The target was a transglycosylase SLT domain-containing protein from Veillonella: MKGSTFLAWCMIILGWYYFAVGEPYLARTYAYPLEHSATVYAAAQANKVPYSLVAGVILAESKFNEHAESAPGALGLMQLMPETAHWIAEQMNEPKLTDNDIKEPDTNIKLGTWYLAYLLNEFKGNKVLALAAYNAGRGHVEEWMTQYGWGDDFDNIEDIPFAETREYVTAVLKNQEKYESLYAGDAAQQ

The starting design was a minibinder of 66 residues: QLSAAERDRLRRQAFAQYTIDKREYLRLDGLLIAGRITPAQRAEYRRLYYAYDALRRGMAELVAMQ

The predicted pose of the binder on its target:
């Protein structure tokens, strides 16, 4: 057994190291960051939603850019419209908030996670409908359910009329899966 | 017959109006959730639902013409 067999074992070990350690590290650093993780974990726990779903929404809405502000005027990491954010704060018995307060990462994550949980409850745990409502507004989703006869178990993303909303729902679900895979060890310590 | 440049200008114009209408629709949806929507705003909410959807479809048509 000579240099070629030893070299083959070295390449197997290096390949294992890349996929076990290197690739996950690069993915966490550059593709799937989890900034403000303590707030994400706490808000997710308080509202009984997966942290990975919250992170998936943040990535899709702002890519974790706390200064994100959309052309429509949505604010912060979870891209909340000011009127929606004020209503959420009232439901949570929070003091009156300014737009700058809403943009603050911890505040924005708390409000957005509560809203995500509210939509999940409104659609009886259906992630597809809740995420569609988060992106397109509840009014569109309710009209689609009536017009097309969608039940509470609707899961056919391709049937969502808006391409933007189909892409959003698909992206968040993919993001959730990636966050669950990449951060499972960290989440178990919370 | 529309040139490529004219189609692109129309697409950008439609996107700008779509953005304005989507903003107002989502703002009014928040007021509806909060129970603070006026009758005039509720009428505008219904109009914007159809207007913003129509702009989205029109943009898709302009892209498909490429």
């Amino acid at each position: 057994m000579k240099g070629s067999t030893f070299l083959a074992w070295c390449m197997i070990i290096l390949g294992w190291y890349y996929f076990a350690v290197g690739e996950p590290y690069l993915a966490r650093t550059y593709a799937y960051p989890l900034e403000h993780s303590a707030t994400v974990y706490a808000a997710a726990q308080a509202n009984k939603v997966p942290y990975s779903l919250v992170a998936g929404v943040i990535l899709a809405e702002s890519k974790f850019n706390e200064h994100a502000e959309s052309a429509p005027g949505a604010l912060g990491l979870m891209q909340l419209m000011p009127e929606t954010a004020h209503w959420i704060a009232e439901q949570m018995n929070e003091p009156k908030l300014t737009d700058n307060d809403i943009k603050e990462p911890d505040t924005n994550i708390k409000l957005g996670t509560w809203y995500l949980a509210y939509l999940l409850n409104e659609f009886k745990g259906n992630k597809v409908l809740a995420l569609a409502a988060y992106n397109a507004g509840r009014g569109h989703v309710e009209e689609w359910m009536t017009q097309y006869g969608w039940g509470d178990d609707f899961d056919n993303i391709e049937d969502i009329p808006f391409a933007e909303t189909r892409e959003y729902v698909t992206a968040v679900l993919k993001n959730q899966e990636k966050y669950e895979s990449l951060y499972a060890g960290d989440a178990a310590q919370q | 017959q529309l040139s490529a440049a004219e189609r692109d200008r129309l697409r950008r114009q439609a996107f700008a109006q779509y953005t304005i209408d989507k903003r107002e629709y989502l703002r009014l949806d928040g007021l509806l959730i909060a129970g603070r929507i006026t009758p005039a705003q509720r009428a505008e909410y219904r109009r914007l639902y159809y207007a913003y959807d129509a702009l989205r479809r029109g943009m898709a048509e302009l892209v498909a013409m490429q």

The site on the target was built from helices and neighboring loops. The helices supplied acidic residues (E83, E90, E143, E164), the basic R138, polar residues (N135, H140, Q147) and aromatic rings (W87, Y115, W144). The loops added a mostly nonpolar surface that included A71, P72, A74, M81, P161 and F162.

Every structure and every effect on binding described here was computed, and none was measured. Each trial made one change to the baseline, meaning the best design up to that point, and was compared with it.

## Trial 1: Y18->F

Y18->F, in the binder's first helix, left the score about level and was not kept. The change removed a hydroxyl group and preserved the aromatic ring. Neither the starting design nor the variant could be placed reliably on the target, so there were no contacts to compare.

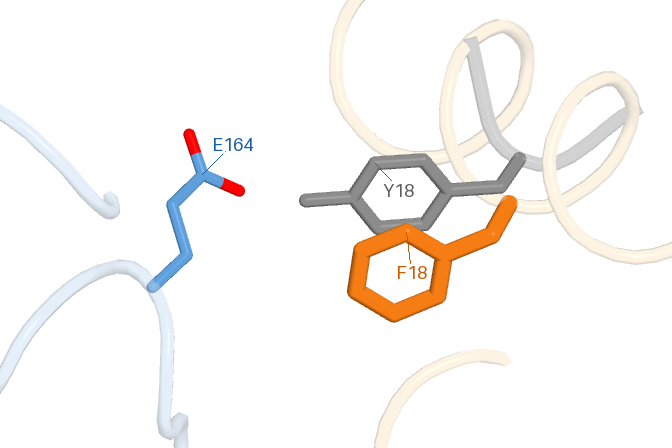
Y18->F is shown near target E164, with the old side chain in gray, the new one in orange and the target in blue. These views use one predicted model apiece and draw its polar contacts as dashes; the text counts only contacts that most of the models share.

## Trial 2: D29->R

D29->R, also in the first helix, was computed to be unfavorable, and the binder kept D29. A short acidic side chain had become a long basic one. With the binding position uncertain for both designs, contacts could not explain the loss.

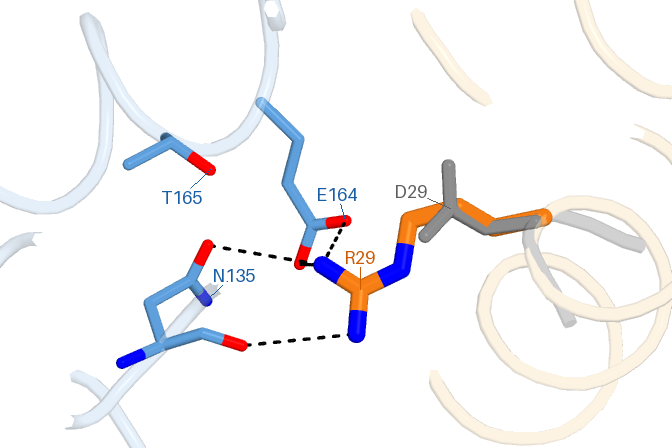
D29->R is shown with target N135, E164 and T165, with the old binder superimposed on the new pose.

## Trial 3: D29->H

D29->H was inferior by the score, so the starting design remained the baseline. Again, neither design had a dependable placement. Arginine and histidine both add bulk and remove a negative charge, and either effect might have mattered.

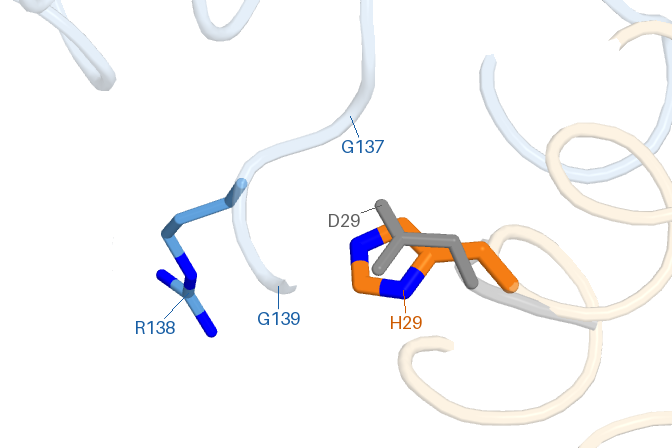
D29->H is shown beside target G137, R138 and G139.

## Trial 4: R23->Y

R23->Y, in the first helix, gave a predicted gain and became the baseline. The binder now took up a well-defined position, with its Y23 lying against target A71, P72 and M81. These loop residues form a nonpolar patch, which probably suited a flat aromatic ring better than a flexible, charged arginine.

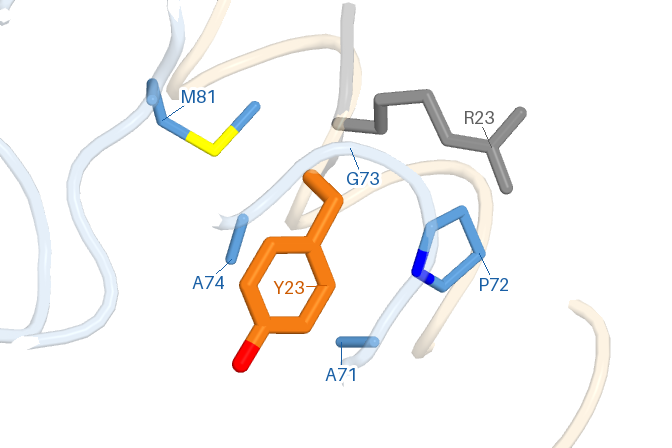
R23->Y is shown with target A71, P72, G73, A74 and M81.

## Trial 5: R56->D

With R56->D, in the binder's second helix, the modelled interaction got stronger, and the change was carried forward. R56 had formed a hydrogen bond to the backbone of target P161 and rested against F162, whereas D56 only grazed P161, F162 and A163.

These reduced local contacts did not explain the gain. Elsewhere, binder K22 came against target N135 and binder Y49 formed a hydrogen bond to target Q147, so the benefit may have come from a small shift in how the binder sat.

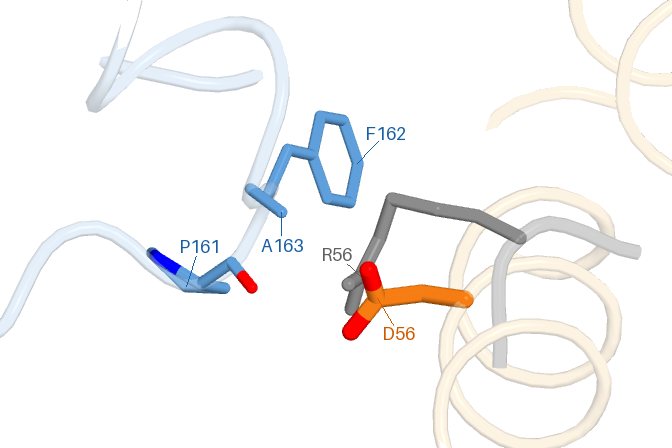
R56->D is shown next to target P161, F162 and A163.

## Trial 6: R36->K

R36->K, in the binder's loop, was neutral by the score and was not adopted. Both side chains formed a salt bridge with target E90, suggesting that either positive group could serve. Binder Y45 gained a hydrogen bond to the backbone of target G139, while binder K22 lost its contact with target N135.

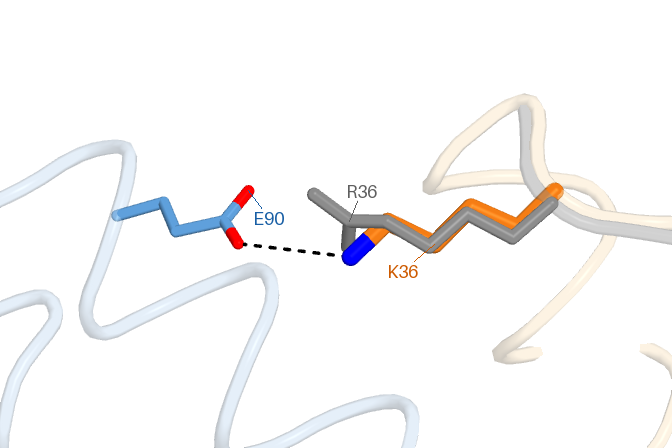
R36->K is shown with target E90.

## Trial 7: K22->L

K22->L, in the first helix, caused a large predicted loss and was discarded. In the baseline, K22 lay against target N135 and E164 and formed a salt bridge with E164. The leucine variant no longer had a reliable placement. Leucine is branched and uncharged, so its inability to pair with the glutamate was a likely cause.

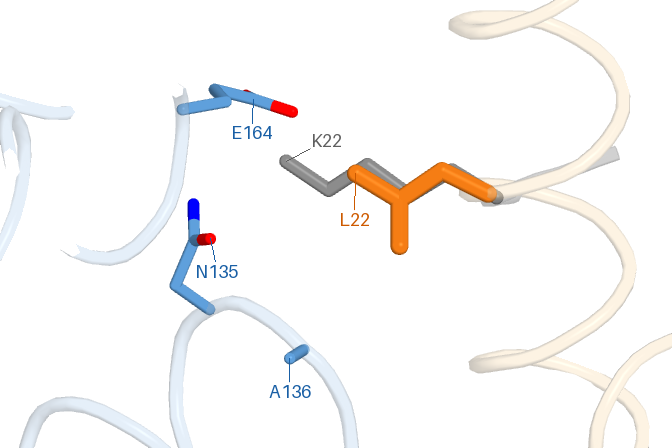
K22->L is shown with target N135, A136 and E164, with the variant overlaid on the baseline's pose.

## Trial 8: K22->M

K22->M was far inferior by the score, and the binder retained K22. This variant also lacked a settled position on the target. Methionine approximates the long, unbranched shape of lysine but has no charge. Together, the two substitutions suggested that nonpolar contact could not replace the salt bridge to target E164.

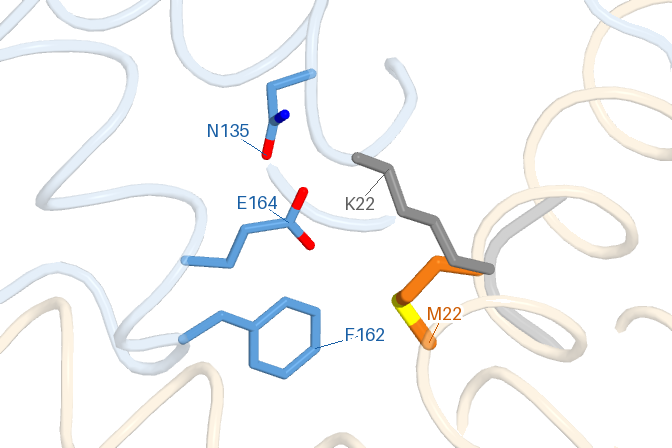
K22->M is shown with target N135, F162 and E164, with the variant overlaid on the baseline's pose.

## Trial 9: L32->V

L32->V, late in the first helix, was computed to be favorable and entered the baseline. L32 had made no consistent contact with the target, and V32 only brushed target R138.

Most of the differences appeared at other positions. Binder L26 gained contact with target A136, and binder D29 settled against target G137 and formed a hydrogen bond to the backbone of R138. Binder K22 lost contact with target N135, as did binder I33 with target Y118. The smaller valine may have let the helix sit more closely along the target's A136 to R138 stretch.

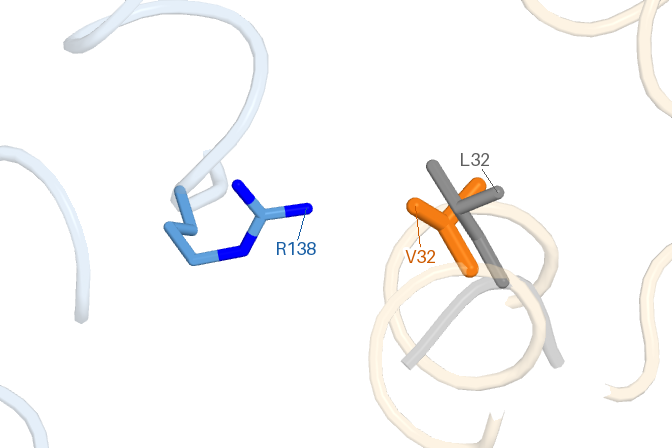
L32->V is shown near target R138.

## Trial 10: Y49->I

The modelled interaction got weaker with Y49->I, in the second helix, and the change was dropped. Y49 had lain against target H140 and E143 and formed a hydrogen bond to Q147. Isoleucine kept only the H140 contact, probably because it is shorter and has no hydroxyl. Elsewhere, binder D53 gained contact with target F162, and binder L26 parted from target A136.

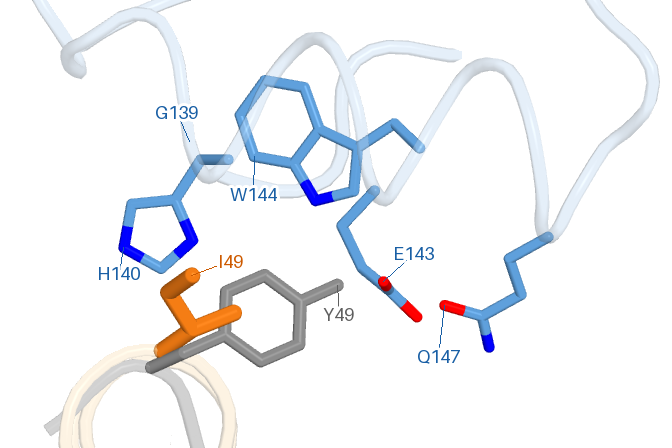
Y49->I is shown among target G139, H140, E143, W144 and Q147.

## Trial 11: R27->K

R27->K, in the first helix, made no appreciable difference to the score, and the baseline stood. R27 had both touched target E83 and formed a salt bridge with it, while K27 kept the contact without the bridge. That particular bridge therefore seemed dispensable, although both residues were positive and the need for the charge itself went untested.

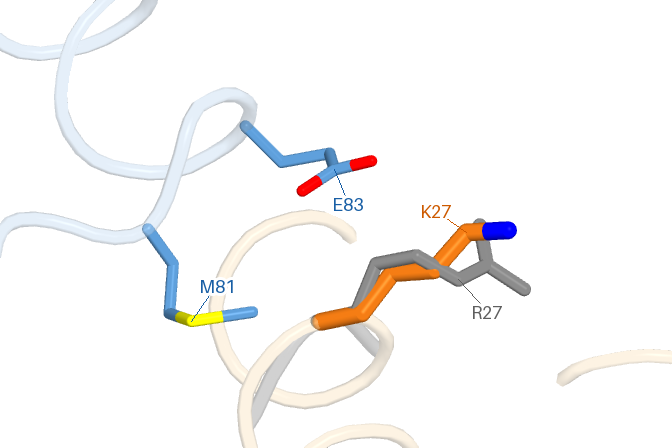
R27->K is shown with target M81 and E83.

## Trial 12: D29->T

D29->T was computed to be strongly unfavorable and was not kept. In this baseline, binder D29 sat against target G137 and R138 and formed hydrogen bonds to the backbone of R138 and G139. With threonine, the binder's placement became uncertain.

An aspartate carboxylate can accept hydrogen bonds from consecutive backbone NH groups, an arrangement that a single hydroxyl would struggle to match. Since arginine and histidine had also been inferior in the starting design, the position appeared to favor a short, negatively charged side chain.

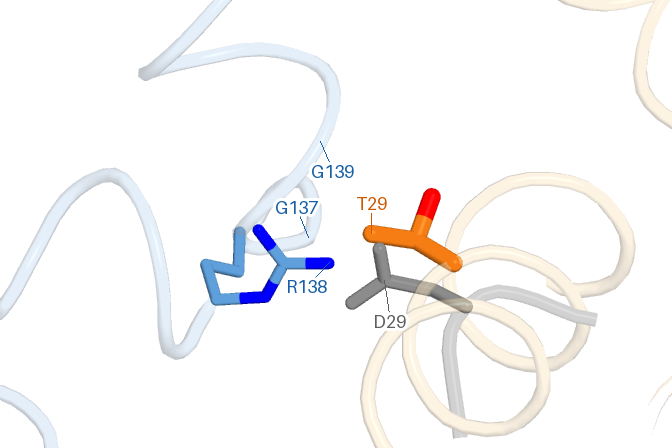
D29->T is shown with target G137, R138 and G139, with the variant overlaid on the baseline's pose.

## Trial 13: Y23->K

Y23->K brought a predicted loss, so the binder kept its tyrosine. Y23 had covered target A71, P72 and M81, whereas lysine reached only A71. Both flexible, positive side chains seen here, arginine and lysine, were inferior to tyrosine, which supported the inference that this patch preferred a broad, uncharged ring.

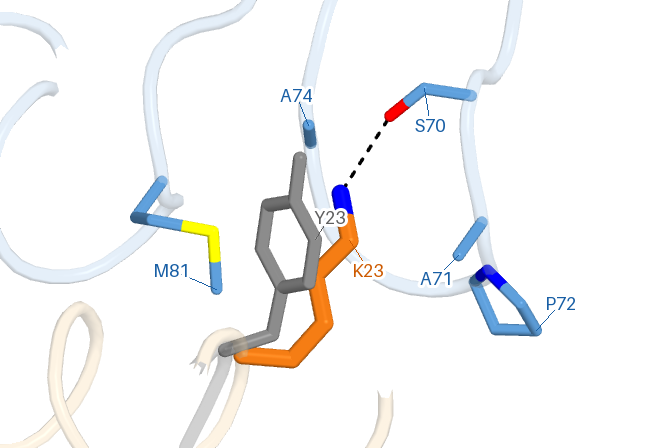
Y23->K is shown with target S70, A71, P72, A74 and M81.

## Trial 14: Y52->L

Y52->L, in the second helix, was far superior by the score and became the baseline. Y52 had touched target H140 and F162, and leucine kept only F162. On the first helix, binder Y18 gained contacts with target F162 and E164. Binder K22 regained target N135 and stopped lying against E164, though their salt bridge remained.

The tyrosine may have crowded this part of the interface. A smaller leucine could still offer a nonpolar surface to target F162 while allowing the first helix to approach it.

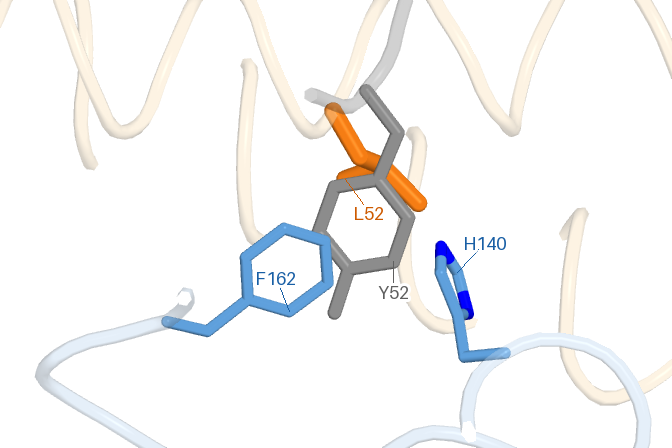
Y52->L is shown with target H140 and F162.

## Trial 15: D56->R

D56->R, which restored the starting residue, scored about the same as the baseline and was not adopted. By now D56 touched target F162 and formed a hydrogen bond to the backbone of A163, while arginine lay against P161 and F162. Binder K22 regained its close contact with target E164, but binder Y23 lost target A74, and binder D29 lost a salt bridge with target R138. The advantage of aspartate in trial 5 thus seemed to depend on the rest of the binder.

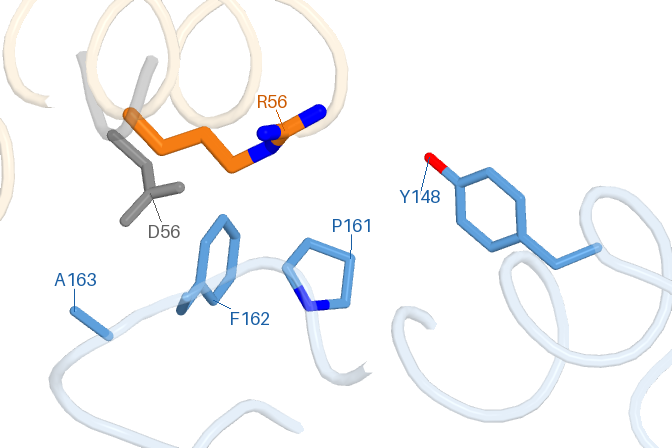
D56->R is shown with target Y148, P161, F162 and A163.

## The final design

The best design overall came from trial 14 and carried R23->Y, L32->V, Y52->L and R56->D. It was far superior to the start by the score, and its interface was predicted with confidence.

Its sequence was: QLSAAERDRLRRQAFAQYTIDKYEYLRLDGLVIAGRITPAQRAEYRRLYYALDALDRGMAELVAMQ

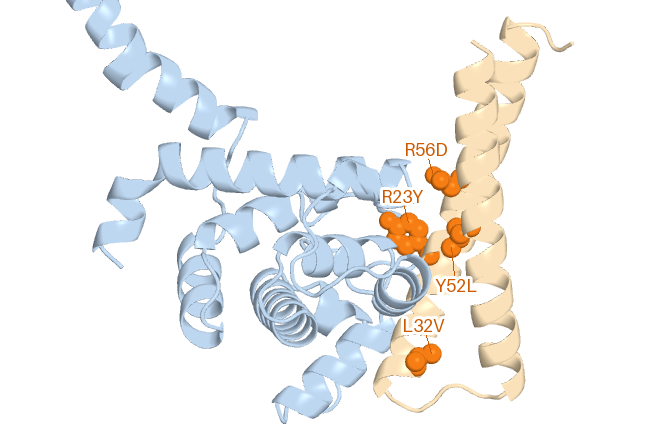
The whole final complex is shown with the target in pale blue, the binder in pale orange and the side chains that differ from the start as orange spheres.

## What the predictions favored

The predictions favored two charged anchors on the binder's first helix: a lysine at 22 to pair with target E164, and an aspartate at 29 to meet the backbone of target R138 and G139. They also favored tyrosine at 23, against the target's nonpolar loop around A71 and P72, and at 49, where it reached target H140, E143 and Q147. Smaller nonpolar side chains were preferred at 52 (leucine over tyrosine) and 32 (valine over leucine), apparently because they let other residues fit better.

Binder positions 27 and 36, facing target E83 and E90, accepted either arginine or lysine, and 56 ultimately accepted aspartate or arginine. Binder Y18, Y25, L26, L31, I33 and A34 completed the modelled interface, but their preferences in that pose were not tested.

By these predictions, the things to avoid were an uncharged replacement at 22, loss of the aspartate at 29, a flexible positive residue at 23, a shorter nonpolar residue at 49 and a bulky tyrosine at 52.